A nanobody against a head decoration protein from Pseudomonadaceae

An aspartate, set in a loop between a tryptophan and a proline, was the most distinctive residue of the site on this head decoration protein from Pseudomonadaceae. Much of the surrounding surface consisted of alanine, proline, valine and glycine. The binder was a 113-residue nanobody, numbered here sequentially along its chain. All structures and binding effects described below were computed, and none was measured.

Target sequence: MSIVNEPTDDWITGSHPYNTALGTLASGTNVAARVPLGQVSATGKFVPWDPAAEDGSQVAVRLSLYPVEAGAGDAEAQMITGGSFNPDLVAWPAGTTSAQKLAAFAGTPIVLQKPV

Starting binder: QVQLVESGGGLVQPGRSLRLSCAASGYTVSYYSNAWYRQAPGKQRELVASIYRSGSTNYADSVKGRFTISRDNGKNTVYLQMNSLKPEDTAVYYCNVNYPYYWGQGTQVTVSS

In silico complex, binder last:
Amino acid sequence: MSIVNEPTDDWITGSHPYNTALGTLASGTNVAARVPLGQVSATGKFVPWDPAAEDGSQVAVRLSLYPVEAGAGDAEAQMITGGSFNPDLVAWPAGTTSAQKLAAFAGTPIVLQKPV
Amino acid sequence: QVQLVESGGGLVQPGRSLRLSCAASGYTVSYYSNAWYRQAPGKQRELVASIYRSGSTNYADSVKGRFTISRDNGKNTVYLQMNSLKPEDTAVYYCNVNYPYYWGQGTQVTVSS
Repeated sequence: MSIVNEPTDDWITGSHPYNTALGTLASGTNVAARVPLGQVSATGKFVPWDPAAEDGSQVAVRLSLYPVEAGAGDAEAQMITGGSFNPDLVAWPAGTTSAQKLAAFAGTPIVLQKPV
Repeated sequence: QVQLVESGGGLVQPGRSLRLSCAASGYTVSYYSNAWYRQAPGKQRELVASIYRSGSTNYADSVKGRFTISRDNGKNTVYLQMNSLKPEDTAVYYCNVNYPYYWGQGTQVTVSS
């Protein structure tokens, strides 16, 4: 008997295609994939989500789609704007509580749900 | 490319203090959350302390009141001040940026008489 280790990326959990849009990642560092992103109200640029921020980036509105190098300056990248994704595979900031994860994308077209 | 270099580990007696440093390059520590994790032999890696981009901090219950995470944005360095060390704190300590992606190589902390 052979057991095939199922090569699943449990990342996408909905039946519909996900959506993307271009956005500007603010200068400062490289962003990995699947990172929750918030938008800074004053600049309209995206940074990693921080639930304790007060600049608008405390609201998670996108997920990074792939790693982006913004260390030397702003970088334009495609970002996830909608779809259904596995919360266990999101690159949450360390220390994010379960309640924060459940509420992070509330009111957005991004839905977090585990595979069925 | 991101590099994280931990330092400050060692062998110490119970009740003593150590300060761990994590010097970052290719990454601005103030732009993301930063964390210290630890892994003791035979145990899972556990979060010890984290600091959000905003500066707000979180701690594991086992270290509250004894450990302090901080960062120096001018030196692009994250610290873990460990006071009142106990044998239970013996572990490899890892610096983390943008969990789960960027990790240092770890620094050993051993607390024993």

In the starting model, the binder's CDR2 lay against that aspartate, target D50. The binder's CDR1 reached target G28, V31, P48 and P93, and its CDR3 rested on target A32 and A91. Each variant was made by swapping binder residues in the running best, initially the starting design, and was compared with it.

Binding to the target after Y32W/S33G/S56N/Y101K was predicted to be greatly reduced. In CDR1, Y32 had lain against target V31 and P48, and S33 against target P93. S56 in CDR2 had grazed target A52, while Y101 in CDR3 had covered target A32 and A91 and hydrogen-bonded to the target backbone at A33. The variant had no reliable pose, and the four swaps could not be judged separately.

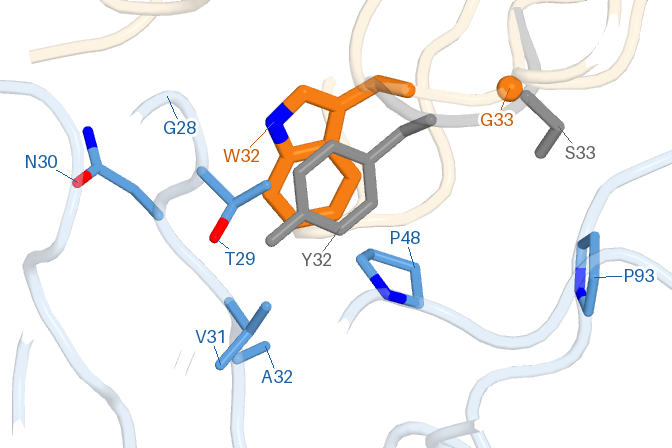
Y32W and S33G near target V31, P48 and P93, with old side chains in gray, new ones in orange and target residues in blue. The close-ups each come from a single predicted structure, whose polar contacts are dashed; a bond that most other predictions lack is treated as absent in the text.

The Y31M/R53Y variant's predicted affinity sank below the running best. Y31 in CDR1 had rested on target G28. R53 in CDR2 had lain along target V47 and D50, hydrogen-bonding to target S57 and the backbone of target P48. Tyrosine lacks arginine's charge and flexible reach, a possible explanation, although no dependable pose emerged to check it.

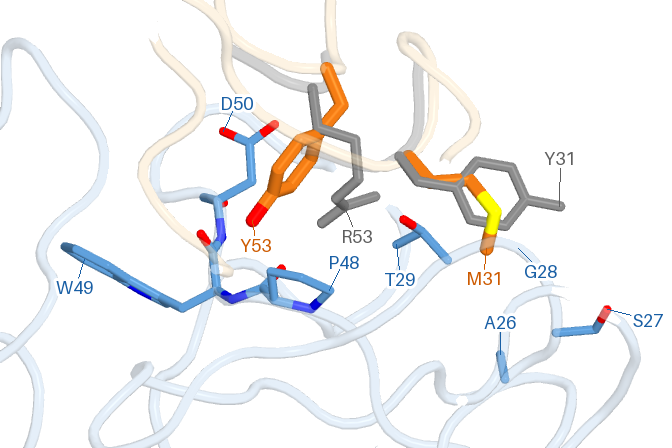
R53Y and Y31M, laid onto the earlier design's pose, near target G28, P48 and D50.

The Y32V/Y52W variant of the binder gained predicted affinity and became the running best. In CDR2, Y52 had contacted target D50, P51 and P93, with hydrogen bonds to target Q100 and the G95 backbone. W52 kept the packing, extended it to target A52 and G95, and bonded instead to the backbone of target A94. A broad indole plausibly suited these prolines and small residues. V32 made no lasting contact, and Y101 lost its hydrogen bond, so tryptophan seemed the likelier source of the gain.

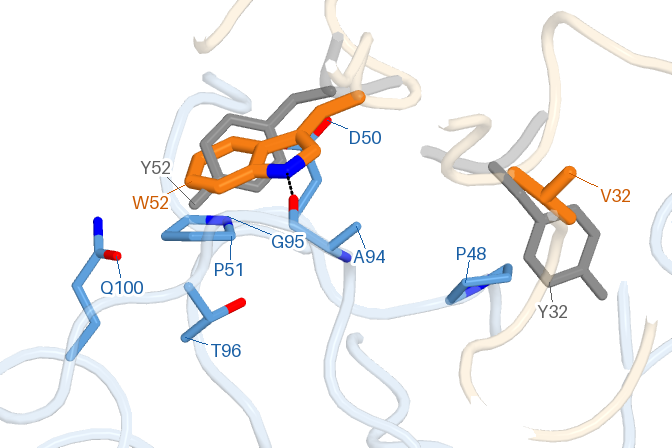
Y52W and Y32V near target P48, D50, P51, A94 and G95.

With V32F/Y101M, the modelled binder held the target less firmly. F32 reached target T29 and P48, where valine had made no steady contact. However, M101 gave up the tyrosine's contact with target A32, and W52 came away from target A52. These losses may have outweighed the new packing.

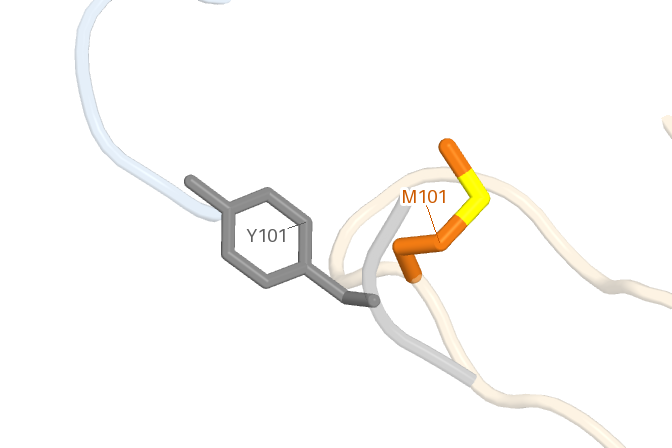
Y101M, with the old binder laid onto the new pose and no target residue close enough to be drawn.

Once S33Y/W52Y/R53T/S54D was present, the binder's predicted hold loosened sharply, and no trustworthy pose remained. In the running best, R53 also formed a salt bridge with target D55, and its CDR2 neighbour S54 hydrogen-bonded to target D50 through both backbone and side chain. Threonine removed the positive charge while aspartate brought a negative one to this acidic loop. The variant also gave up the indole at 52 and added bulk at 33, where serine had met target P93.

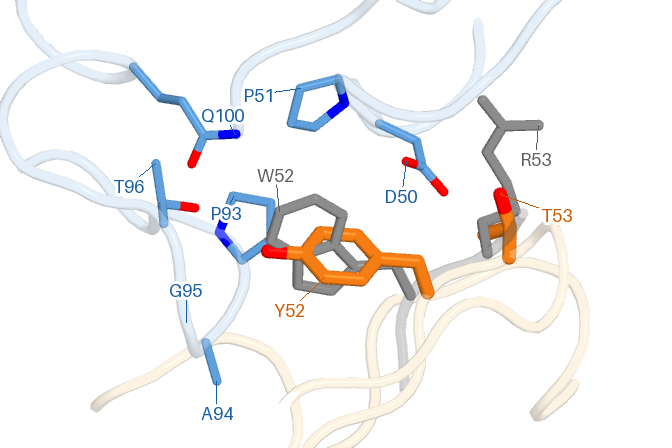
W52Y and R53T, laid onto the earlier design's pose, near target D50, P51, P93 and A94.

When S50T/Y101W was made, computed binding went down. S50 in CDR2 had sat against target A94 and hydrogen-bonded to its backbone, whereas T50 only brushed target A94 and G95. W101 moved from target A32 to target L89, V90 and A91. Binder T28 and Y99 gained hydrogen bonds to the target backbone at G28 and N30, but binder L47 and W52 lost their grip on target A94. The new contacts apparently did not repay those lost around that alanine.

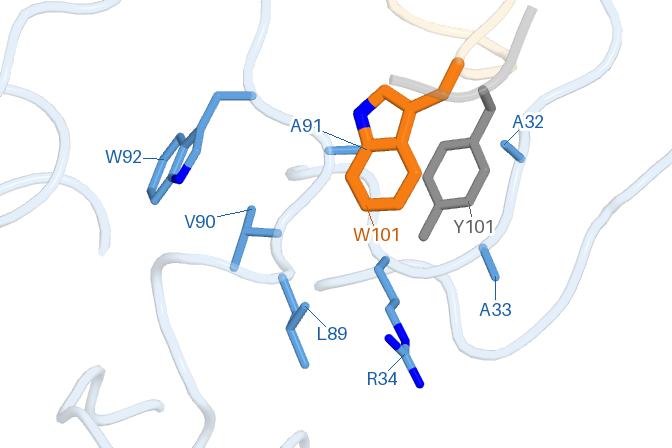
Y101W near target A32, L89, V90 and A91.

Predicted binding after S54Y/Y99F was greatly reduced, and the binder could not be placed with confidence. Y99 in CDR3 had only skimmed target A91 and W92, so its hydroxyl seemed a modest loss. More probably, a large ring could not reproduce the close fit of S54 against target D50 and A52.

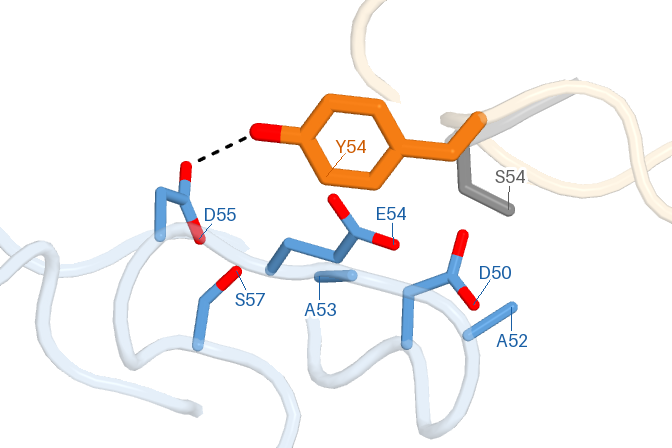
S54Y near target D50, A52, A53 and D55.

The Y99P/Y101M variant's computed affinity fell below the running best. P99 found target V35, but M101 again failed to keep the contact with target A32. The packing of binder L47 on target A94 and of W52 on target A52 also disappeared, suggesting that changes in CDR3 had shifted the wider interface.

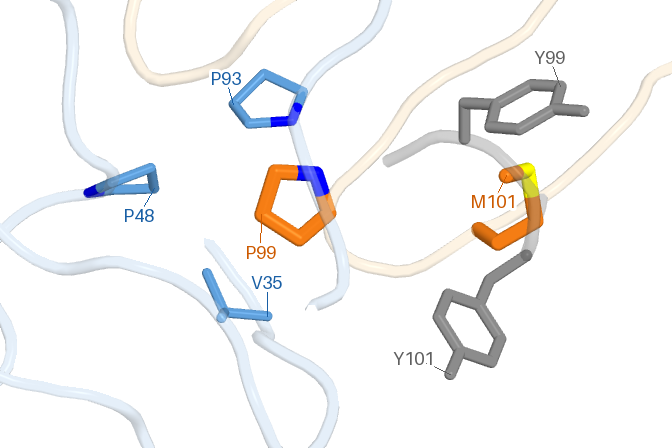
Y99P and Y101M, with the old binder laid onto the new pose, near target V35, P48 and P93.

The Y31I/N98F variant lost much of its predicted affinity and had no settled pose. Isoleucine replaced the ring lying on target G28. N98 in CDR3 had been in light contact with target N30, V31, A32 and A91, and phenylalanine may have been too bulky for that space.

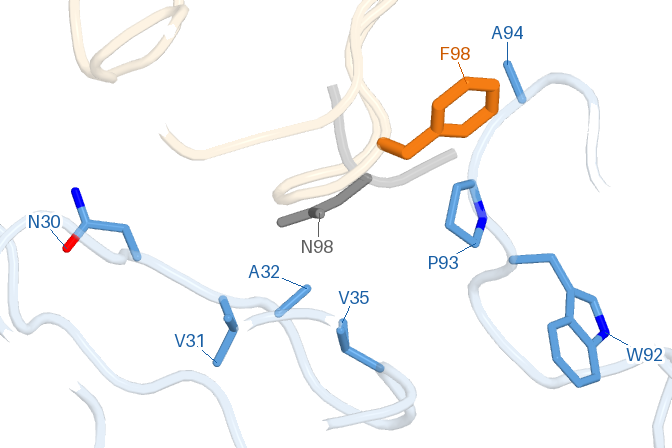
N98F near target N30, V31, A32 and W92.

With Y27P/N58D, the binder was predicted to hold the target far less firmly. Y27 in CDR1 had grazed target N30, and proline made no stable contact. N58 in CDR2 had rested on target G95, which D58 scarcely reached. Although binder Y102 gained a hydrogen bond to target N30, S50 and W52 both lost theirs to the backbone of target A94. As with S50T/Y101W, a poorer outcome accompanied a looser fit at that loop.

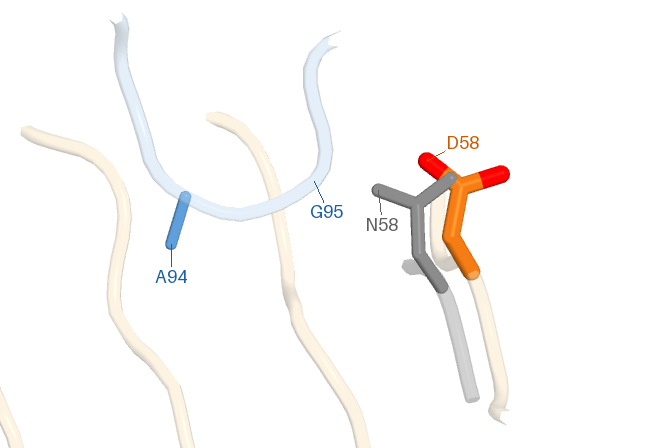
N58D near target A94 and G95.

With S56M/Y102I present, the binder's predicted hold stayed about the same, and the running best was retained. M56 packed against target A52, which serine had only brushed, and neither residue at CDR3 position 102 engaged the target steadily. Binder Y99 picked up target V31 while Y101 let go of target A32, so small gains and losses may have cancelled.

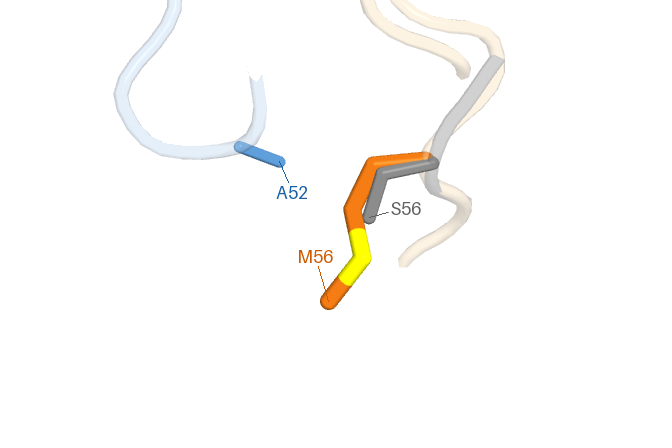
S56M beside target A52.

When Y31K/R53T/S54G/Y101I was made, computed binding dropped steeply, leaving no reliable pose. The swaps removed the rings lying on target G28 and A32, together with the arginine and the serine hydroxyl facing the loop around target D50. Losing both polar groups could account for the result, but the other swaps may have contributed.

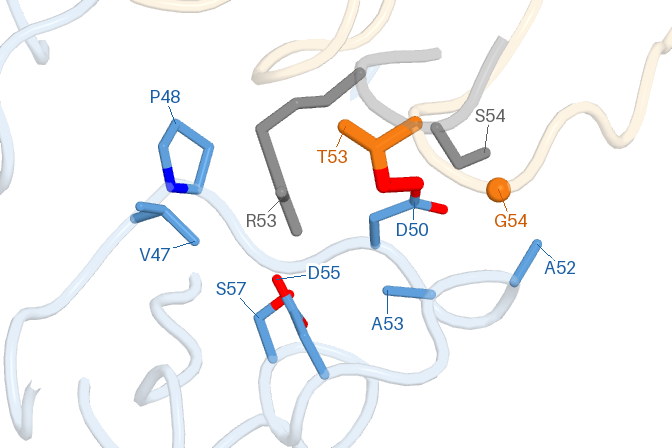
R53T and S54G near target P48, D50, D55 and S57.

Binding after R53V/Y102F was predicted to be greatly reduced, again without a dependable pose. Y102 had no steady contact and had already been replaced in a variant that stayed level. Suspicion therefore fell on the short, nonpolar valine, which could neither pair with target D55 nor make arginine's hydrogen bonds to target P48 and S57.

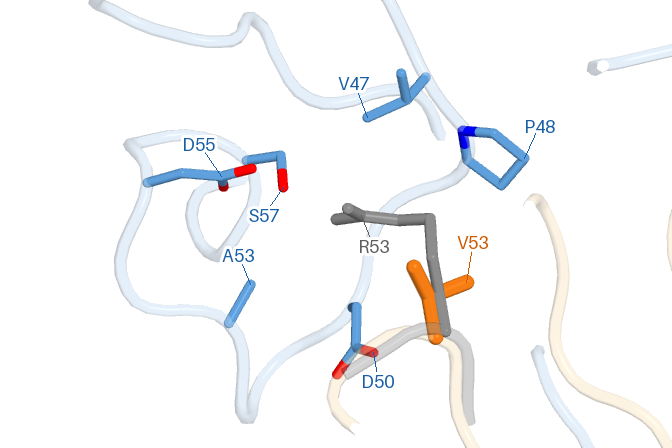
R53V, laid onto the earlier design's pose, near target V47, P48, D55 and S57.

The S54E/Y101R variant's predicted affinity sank far below the running best. Glutamate put a carboxylate where serine had bonded to target D50, inviting repulsion, and arginine put a charge where tyrosine had covered target A32. Either could have been costly, and the pose was too uncertain to distinguish them.

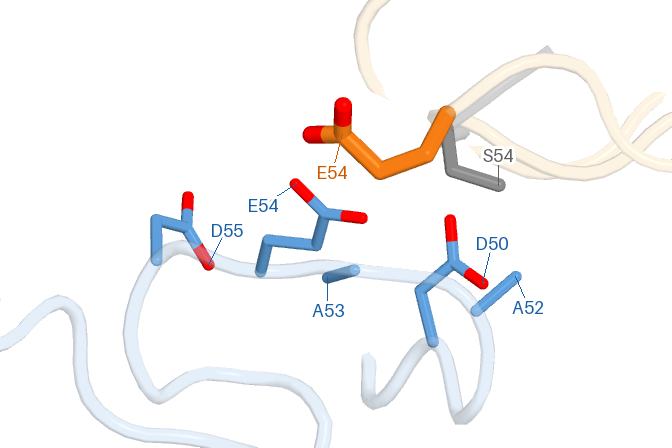
S54E near target D50, A52, E54 and D55.

The S33N/R53T variant suffered a large loss of computed affinity and had no credible pose. Asparagine enlarged the side chain beside target P93, while threonine was too short to reproduce arginine's bonds. Since every variant lacking R53 had fared poorly, that swap was the stronger suspect.

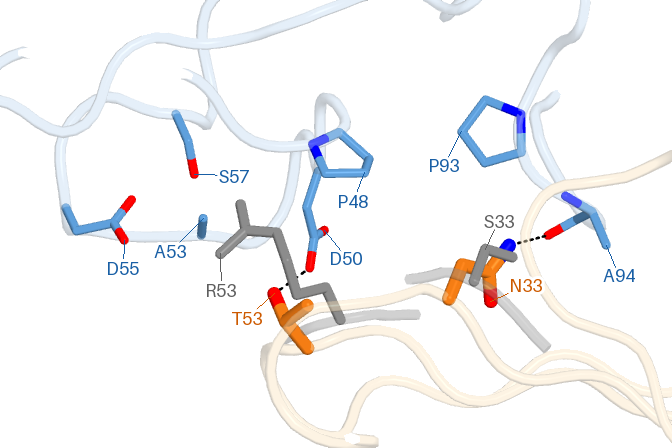
R53T and S33N near target D50, D55, S57 and P93.

With W52R/Y101E, the modelled binder held the target far less firmly, and its position became uncertain. Both swaps exchanged an aromatic ring for a charged chain. Although target D50 was nearby, arginine probably could not replace the indole's broad contact with target P51 and P93, and glutamate offered little to nonpolar target A32.

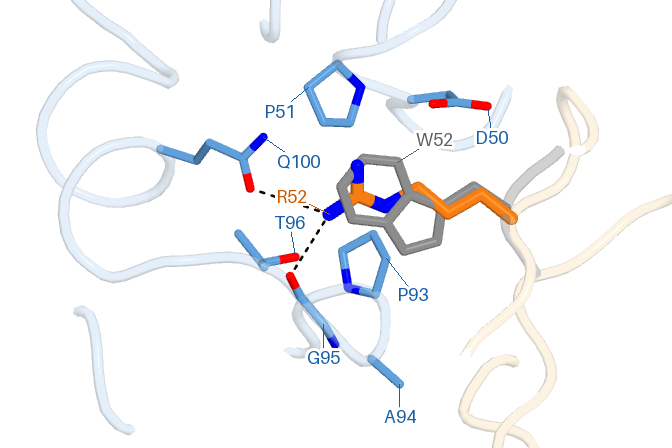
W52R near target D50, P51, P93 and G95.

Once Y31T/S33D was present, the binder's predicted hold tightened, and this variant became the running best. T31 maintained the contact with target G28, so a ring was not required there. D33 still lay against target P93 and added a hydrogen bond to the backbone of target A94, presumably by accepting from an amide NH. That bond offered a reasonable explanation, although neither swap was tried alone.

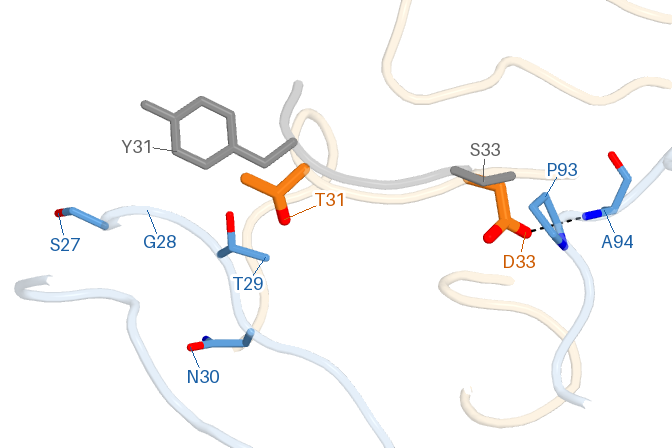
Y31T and S33D near target G28, T29, P93 and A94.

When V32F/Y99A/P100G/Y101M was made, computed binding went up, and all four swaps were carried forward. V32 had only skimmed target N30 and P48, whereas F32 packed against target V35, P48 and P93, a nonpolar patch suited to a ring. In CDR3, A99 traded the tyrosine's contact with target A94 for target A91, which G100 vacated. M101 kept target A32 but lost the A91 contact and A33 backbone bond that Y101 had regained. V32F/Y101M had lowered predicted affinity earlier, so context mattered. Perhaps the smaller residues at 99 and 100, or the altered CDR1, let the phenylalanine settle differently.

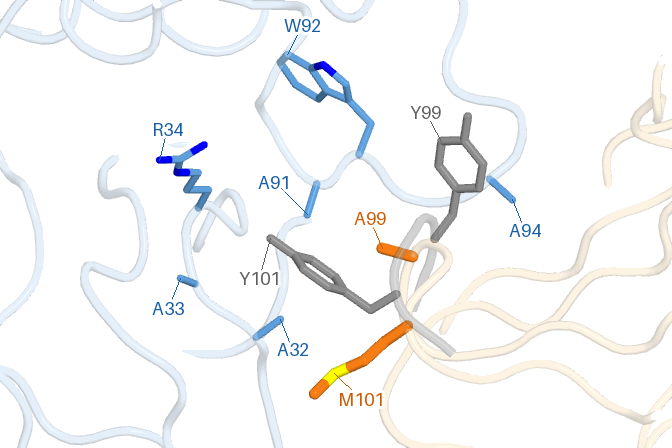
Y101M and Y99A near target A32, A33, A91 and A94.

Predicted binding after T31D/S54R was greatly reduced, with no reliable pose. T31 had rested on target G28 and T29, which offered aspartate no countercharge. Arginine might have seemed a match for target D50, but it replaced serine's short-range hydrogen bond with a much longer side chain. Size and geometry may have mattered more than charge.

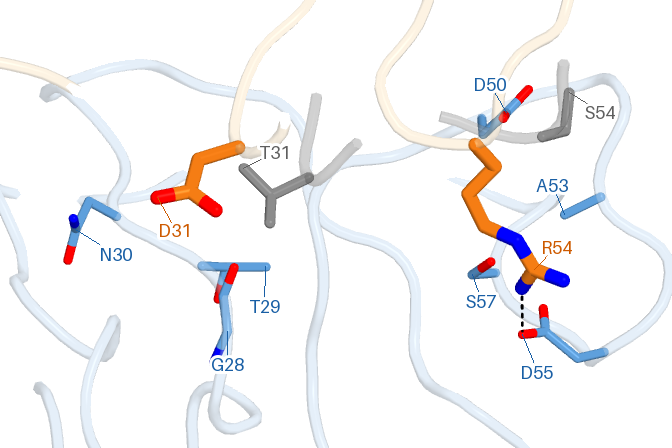
S54R and T31D near target G28, T29, D50 and D55.

The best design overall carried Y31T/Y32F/S33D/Y52W/Y99A/P100G/Y101M relative to the start. Its predicted binding was far better, and its interface was modelled with confidence.

Final binder: QVQLVESGGGLVQPGRSLRLSCAASGYTVSTFDNAWYRQAPGKQRELVASIWRSGSTNYADSVKGRFTISRDNGKNTVYLQMNSLKPEDTAVYYCNVNAGMYWGQGTQVTVSS

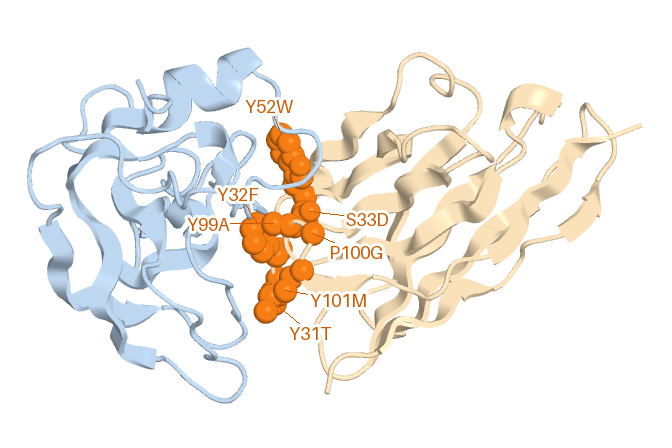
The whole final complex, with the target in pale blue, the binder in pale orange and the side chains that differ from the start as orange spheres.

The predictions favored a binder whose CDR2 engaged two target loops, one around D50 and the other around A94. Binder position 52 suited a tryptophan spanning target P51 and P93. Position 53 suited arginine, reaching the target's P48 backbone and S57 with D55 nearby, and position 54 a small serine bonded to target D50. The backbone of target A94 took hydrogen bonds from binder D33, S50 and W52, flanked by binder L47 and N58. Phenylalanine at binder position 32 covered target V35, P48 and P93 when accompanied by threonine at 31, aspartate at 33, small residues at 99 and 100, and methionine at 101.

The predictions argued against replacing binder R53 or S54, loosening the contacts at target A94, or placing charge at binder positions 31, 52 and 101. Because swaps always came in groups, these preferences remained inferences, strongest where several variants agreed.